The target is the bacterial UPF0102 protein EVA82_05495.

Target sequence: MPDQAAQGSHCETWIDATASKIISDQTSADEFAVTKQRQQTGAAGEQIACDFLQELGYRIVERNHRTRLGELDIIAEYKEFLIFCEVKTRKGCGGPHPSLSVTMKKIAKLRQLGELYLSLKHLKHMQPRFDVIAIQLVDGKPPNIDHFINAF

Starting binder sequence: MSEEEREENYPALGGGRFFAKILTEAEGEEFDMAFAELLKALDYAVKKGDKVDAEKALKLLEEGKEKRPEYADKIQILIDKLKKVVEKKSQ

Modelled complex:
């Protein structure tokens, strides 16, 4: 009965193998390296956010919850709250401000996804809360973390 | 759960610091969108007396006004609304 273990237990390994294959297929290694660095920056930021929340006593329930309607970055539990936490990571002094390119549509979508999550997981007794964690990565320094509790 | 409890759980002033932070750096359309969101959230919070993060948001807006004279009048509107919420609490 190993089929379930082989497929389900290697999700992260499968992703790594796929990334390696993509690198070997690219005609421009520089362009692929930039794309991979942005993916690694986002993944590093999300891990930093999880560690930060756990240090504060939050329990991480799920990460990267994907549906046809959209994605929730981090879902955590703390006291009576179920927290849907968006992670915004910026490296160095470059790149755009984490501005309201997040539209009213995006905020409404995230609230809708949170409500659906509570319903599907039978957690409607919990209080939903939407947080933002902004992370700034500067070489040679610890991450700068700004936690916006109850952001929207 | 009562209808008032559901409405009071809406995170109006909890978001004040988030949008206030955006306003300190945003420009043009991004500023206008963040201003409108924060103004709406503050109008709701003034009615409900929600004070979460109000003092931190106020500090950010005062700093933003100093740095952004081109937006000072709009930022002052938000500062005045936040001060009403904070002063009501201290009574």

Every structure and outcome here is a computed prediction, and none comes from an experiment.

Q: What do P11F and K21L, both in the binder's first helix, do to the starting design?

A: The design ranks better and becomes the best so far. Leu21 packs against the target's His97, whereas lysine lay against Phe148. Position 11 trades contact with the target's Phe152 for a graze of Asn150. The pose shifts: binder Phe18 picks up the target's Phe152, and binder Arg17 loses a hydrogen bond to the target's His147 backbone. Leucine may suit this largely nonpolar patch, but neither mutation can be credited alone.

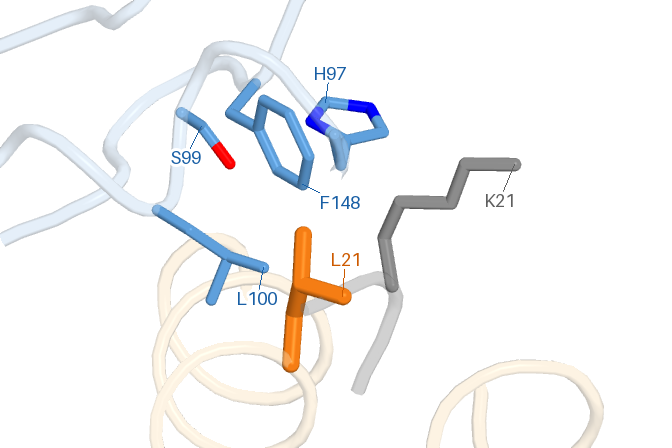
K21L, with the old side chain in gray, the new in orange, and target residues His97, Leu100 and Phe148 in blue. Each close-up shows one of several predicted models, with close polar atoms joined by dashes; the text follows the consensus of the predictions, so the two can differ.

Q: How does the binder fare with E7D in helix 1 and E37D in helix 2?

A: It ranks worse than the best design so far. Glu7 packed on the target's Tyr78 and formed a salt bridge with Arg129, while Glu37 did the same with the target's Met104 and Arg111. In a shifted pose, Asp7 has no stable partner and Asp37 only brushes its two. Aspartate keeps the charge but is one carbon shorter, so it probably lacks the reach.

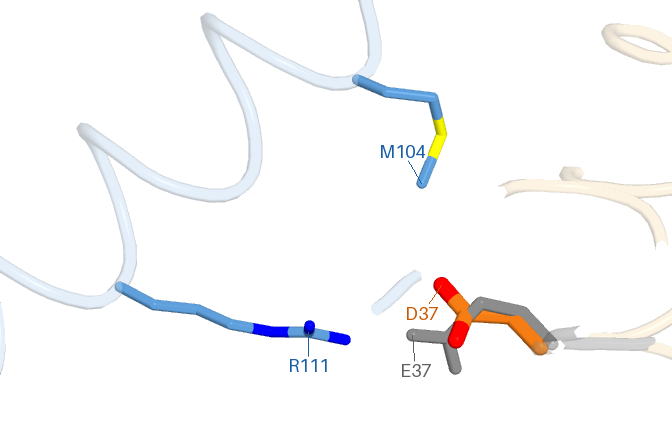
E37D beside the target's Met104 and Arg111.

Q: What about R17K in helix 1 with A34V in helix 2?

A: These are predicted to be very damaging, and the model cannot place the binder reliably. Arg17 paired with the target's Asp146 and lay against Phe148, while Ala34 just grazed the target's Met104. Lysine lacks arginine's flat, multiply hydrogen-bonding tip, and beta-branched valine is less comfortable in a helix than alanine. Either could be responsible.

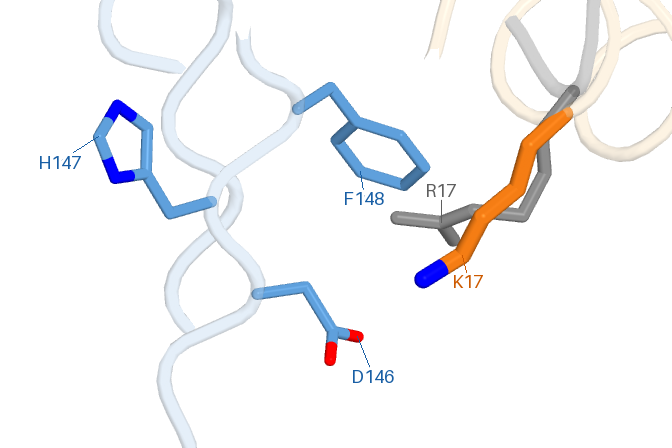
R17K near the target's Asp146, His147 and Phe148.

Q: What happens with G15L and F18M in helix 1?

A: The design ranks far worse, with no dependable pose. Gly15 made a backbone-to-backbone hydrogen bond with the target's Asn150. Phe18 sat among the target's Ser99, Val102, Ile107, Val132, Phe148, Ala151 and Phe152. Flexible methionine may fill that hydrophobic pocket less well than a rigid ring, though Leu15 could also contribute.

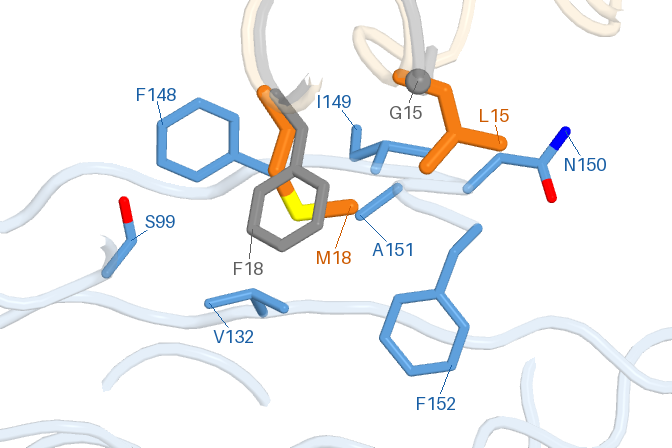
G15L and F18M with target residues including Val132, Phe148, Asn150 and Phe152.

Q: How do G15K and, in helix 2, K40E compare with the best design so far?

A: They are expected to help, and both are kept. Lys15 preserves the backbone bond to the target's Asn150 and adds packing on Ala151 and Phe152, despite approaching the like-charged Arg111. Binder Arg17 regains its bond to the target's His147 backbone. Position 40 has no lasting contact either way. Lysine's long hydrocarbon stem may supply the gain, although it is not tested alone.

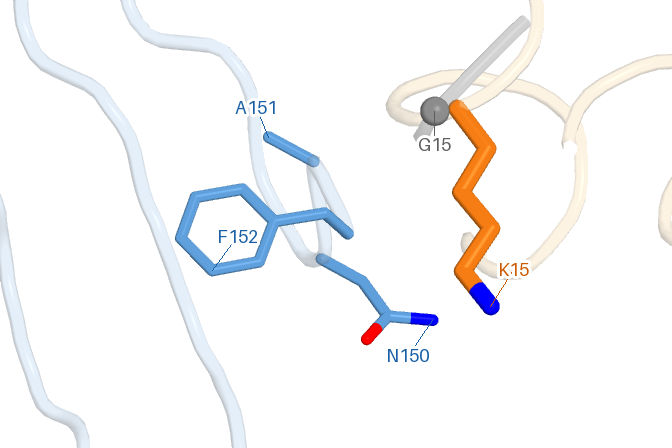
G15K alongside the target's Asn150, Ala151 and Phe152.

Q: What is the effect of E4Y in helix 1 and E30V in helix 2?

A: They are expected to hurt badly, and no trustworthy pose emerges. Glu4 had no regular partner, but Glu30 packed against the target's Thr103 and Met104 and hydrogen-bonded to the Met104 backbone. Valine's side chain cannot make that bond, which makes it the likelier cause.

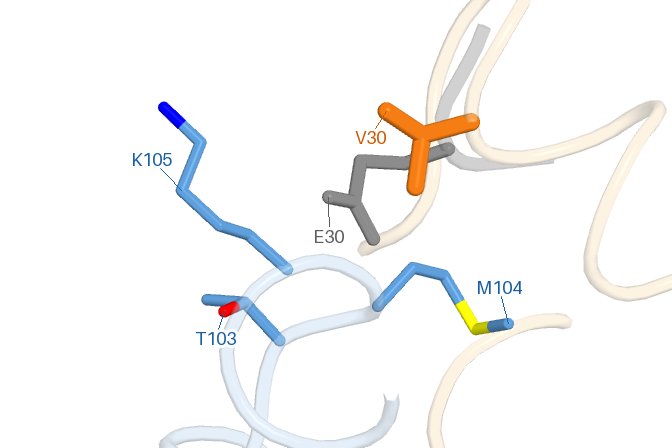
E30V by the target's Thr103, Met104 and Lys105.

Q: And F18E with E25A, both in helix 1?

A: This design ranks far worse, and its placement is uncertain. Glutamate in place of Phe18 would put a charge into the target's hydrophobic pocket, which is usually costly. Ala25 also removes most of a side chain that rested on the target's Leu100. Both replacements of Phe18 fare poorly, suggesting that the ring matters, though each comes with a second mutation.

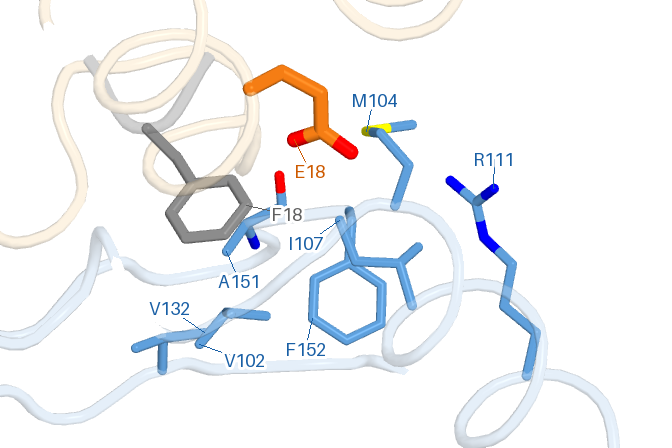
F18E amid the target's Val102, Ile107, Val132, Ala151 and Phe152.

Q: Where do G14N and R17Y, in helix 1, leave the design?

A: It ranks worse. Asn14 packs on the target's Phe148 and hydrogen-bonds to the Ile149 backbone, where glycine made only glancing contact. Tyr17, however, keeps none of arginine's links to the target's Asp146, His147 and Phe148. Binder Ala34 gains packing on the target's Met104 as binder Glu37 loses it, Lys15 gives up its backbone bond, and Phe18 leaves the target's Ile107. The losses apparently outweigh the gains.

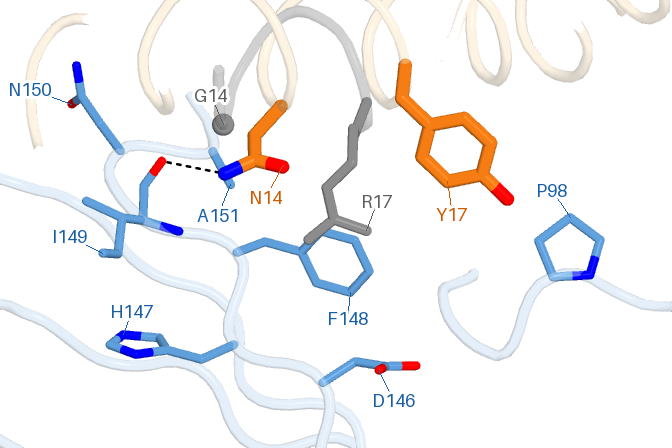
G14N and R17Y near the target's Asp146, His147, Phe148 and Ile149.

Q: What comes of pairing E7D with F19E in helix 1?

A: The pair is predicted to be severely damaging, leaving no reliable pose. In the best design so far, Glu7 forms a salt bridge with the target's Lys79, and Phe19 covers the target's Met104, Ile107 and Phe152. A carboxylate is a poor match for those greasy side chains, and the shorter Asp7 may add to the harm.

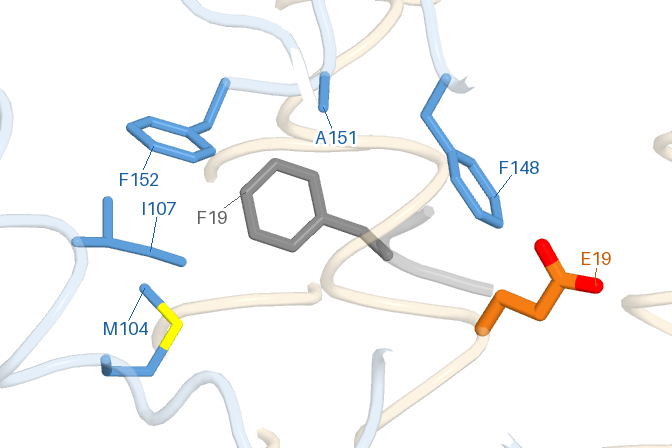
F19E facing the target's Met104, Ile107 and Phe152.

Q: What do D50I, in a binder loop, and V85I, in helix 4, change?

A: The design ranks better, and both mutations carry forward. Neither position holds a contact with the target before or after. The pose shifts, but the contacts do not explain the improvement.

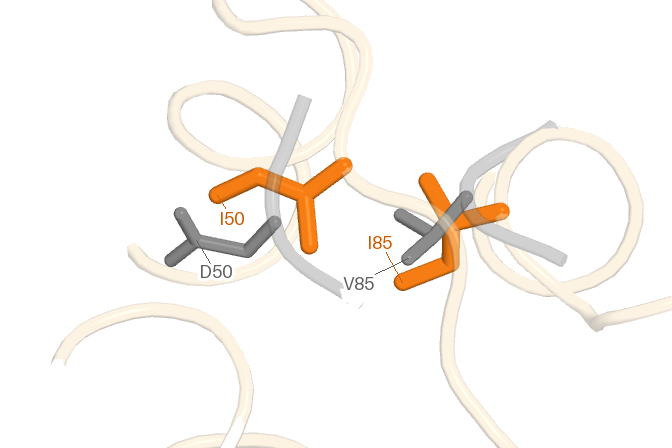
D50I and V85I, with no target residue near enough to be shown.

Q: How does the design respond to Y10I and L21V in helix 1?

A: It ranks far worse than the best design so far. Tyr10 lay against the target's Phe81 and Asn150, whereas Ile10 meets Ile149. Val21 retains the target's His97 and Leu100 and adds Phe148, and binder Phe11 gains the target's Asn150. The contacts hardly explain so large a drop. Losing an aromatic ring, or putting two beta-branched residues in one helix, may be the cost.

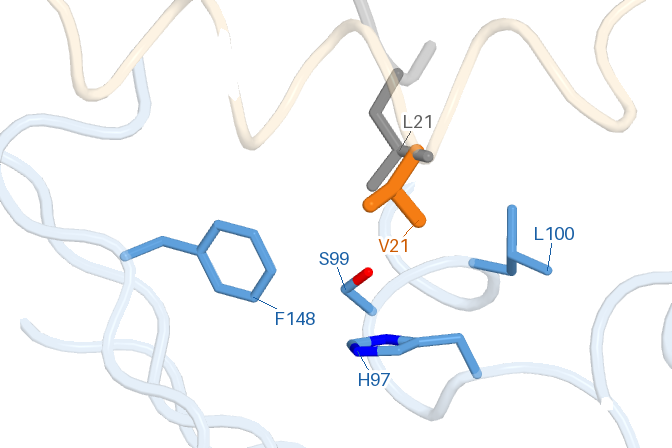
L21V next to the target's His97, Leu100 and Phe148.

Q: What about Y10R together with E37Q?

A: They are expected to hurt greatly, and the binder adopts a different pose. Arg10 lies on the target's Ile149 instead of Phe81 and Asn150. Neutral Gln37 loses both the salt bridge to the target's Arg111 and the packing on Met104. Together with the E37D design, this suggests that position 37 needs both length and negative charge.

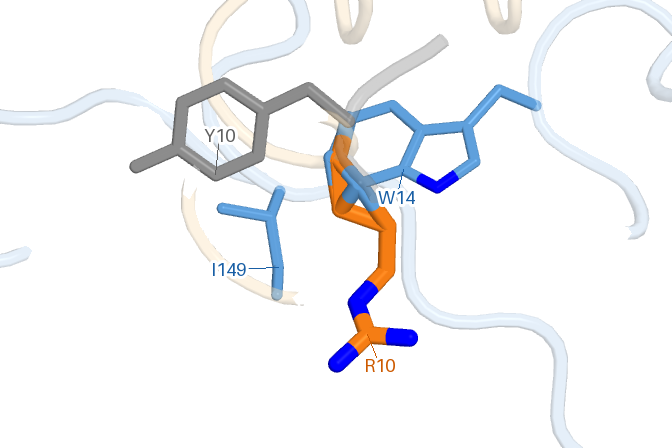
Y10R with the target's Trp14 and Ile149.

Q: What happens when Y10W is combined with A34L?

A: The design ranks far worse, and the model settles on no convincing pose. Tryptophan is aromatic but may be too bulky for tyrosine's place by the target's Phe81 and Asn150. Leucine replaces an alanine that only skimmed the target's Met104, and its share of the damage is unknown.

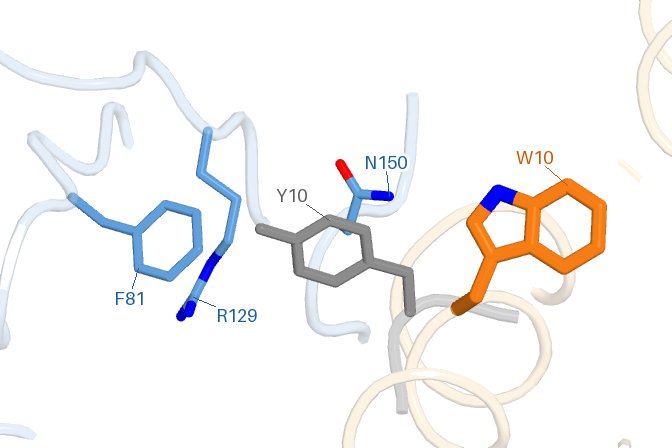
Y10W near the target's Phe81, Arg129 and Asn150.

Q: How do M1L, at the binder's N-terminus, and R17E fare?

A: They are predicted to be damaging. Leu1 gives up only a faint contact with the target's Lys79. Glu17 still packs on the target's Phe148, but its reversed charge cannot pair with Asp146. That lost salt bridge is the more plausible cause.

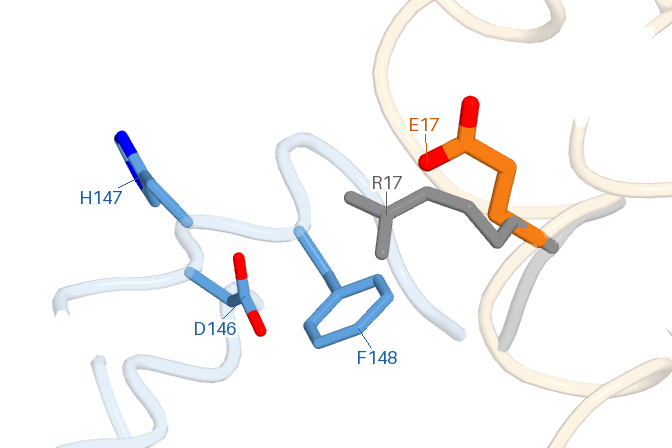
R17E beside the target's Asp146, His147 and Phe148.

Q: What results from I22T in helix 1 and E30D in helix 2?

A: This design ranks worse. Ile22 lightly touched the target's Leu100, Val102 and Ile107, and the smaller, more polar threonine brushes only Leu100. Asp30 stays on the target's Met104 but loses Thr103 and the backbone hydrogen bond. As with E30V, the replacement seems unable to supply glutamate's long polar reach.

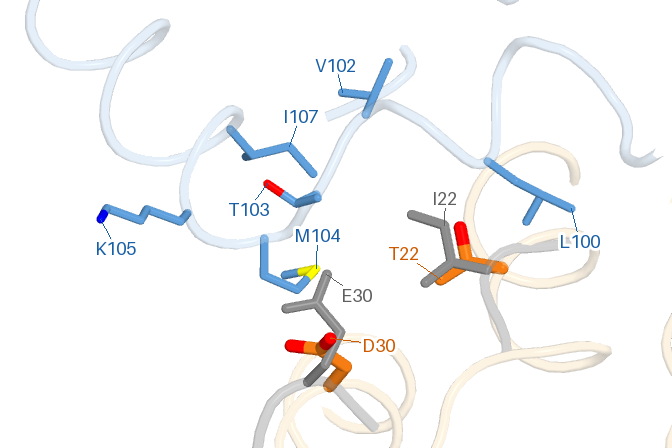
I22T and E30D with the target's Leu100, Val102, Thr103 and Met104.

Q: What do G16I in helix 1 and A34F in helix 2 do?

A: They are predicted to be advantageous, and both are kept. Phe34 packs against the target's Thr103 and Met104, a surface alanine scarcely reached. Ile16, like glycine, has no stable target contact, but may firm up the helix. Binder Glu7 and Phe11 gain the target's Phe81, though Glu7 also nears the like-charged Glu80. Binder Phe18 loses the target's Ser99 and Ile107, and binder Phe19 loses Met104. Designs with valine or leucine at 34 rank far worse, so any benefit may depend on the flat ring or on the accompanying mutation.

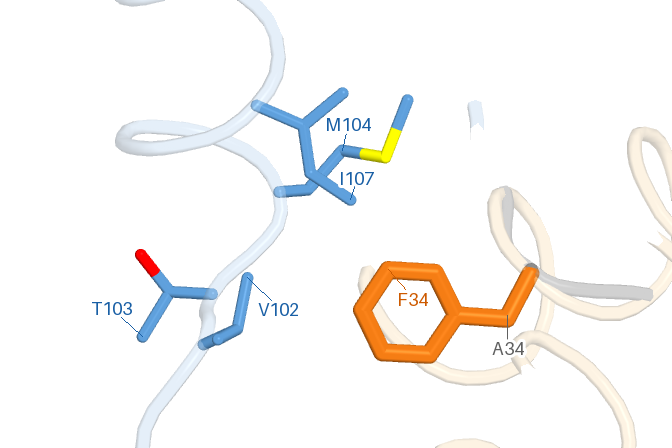
A34F by the target's Val102, Thr103, Met104 and Ile107.

The best design overall carries P11F, G15K, G16I, K21L, A34F, K40E, D50I and V85I. It ranks far better than the start, and its interface is predicted with confidence.

Final binder sequence: MSEEEREENYFALGKIRFFALILTEAEGEEFDMFFAELLEALDYAVKKGIKVDAEKALKLLEEGKEKRPEYADKIQILIDKLKKIVEKKSQ

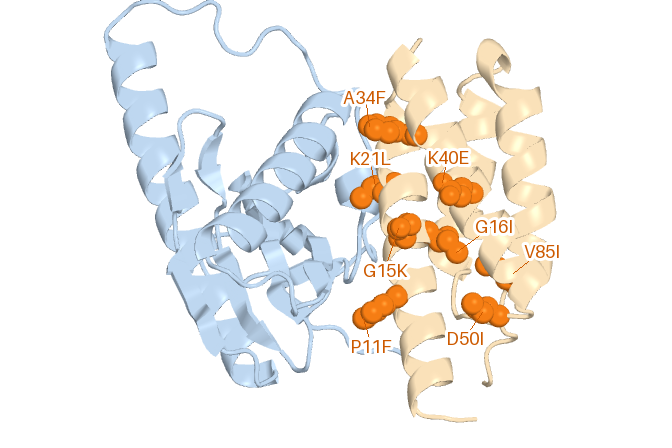
The whole final complex, with the target in pale blue, the binder in pale orange and the mutated side chains as orange spheres.

For this target, the predictions favor a hydrophobic center supplied by helix 1. Binder Phe18 sits among the target's Val102, Val132, Phe148, Ala151 and Phe152, with binder Phe19 on the target's Ile107 and Phe152. Binder Leu21 and Ile22 cover the target's Leu100, and the stem of binder Lys15 lies on the target's Ala151 and Phe152. Aromatic rings at binder positions 10 and 11 meet the target's Ile149 and Phe81, while one at 34 meets the target's Thr103 and Met104.

Around that center, the predictions favor long charged side chains: binder Arg17 for the target's Asp146 and His147 backbone, binder Glu30 for the target's Met104 backbone, and binder Glu37 for the target's Arg111. They disfavor charge at binder positions 18 and 19, shortening the glutamates at 7, 30 and 37, and the tested replacements of Tyr10, Arg17 and Phe18. Because mutations come in pairs, each single-position preference remains an inference.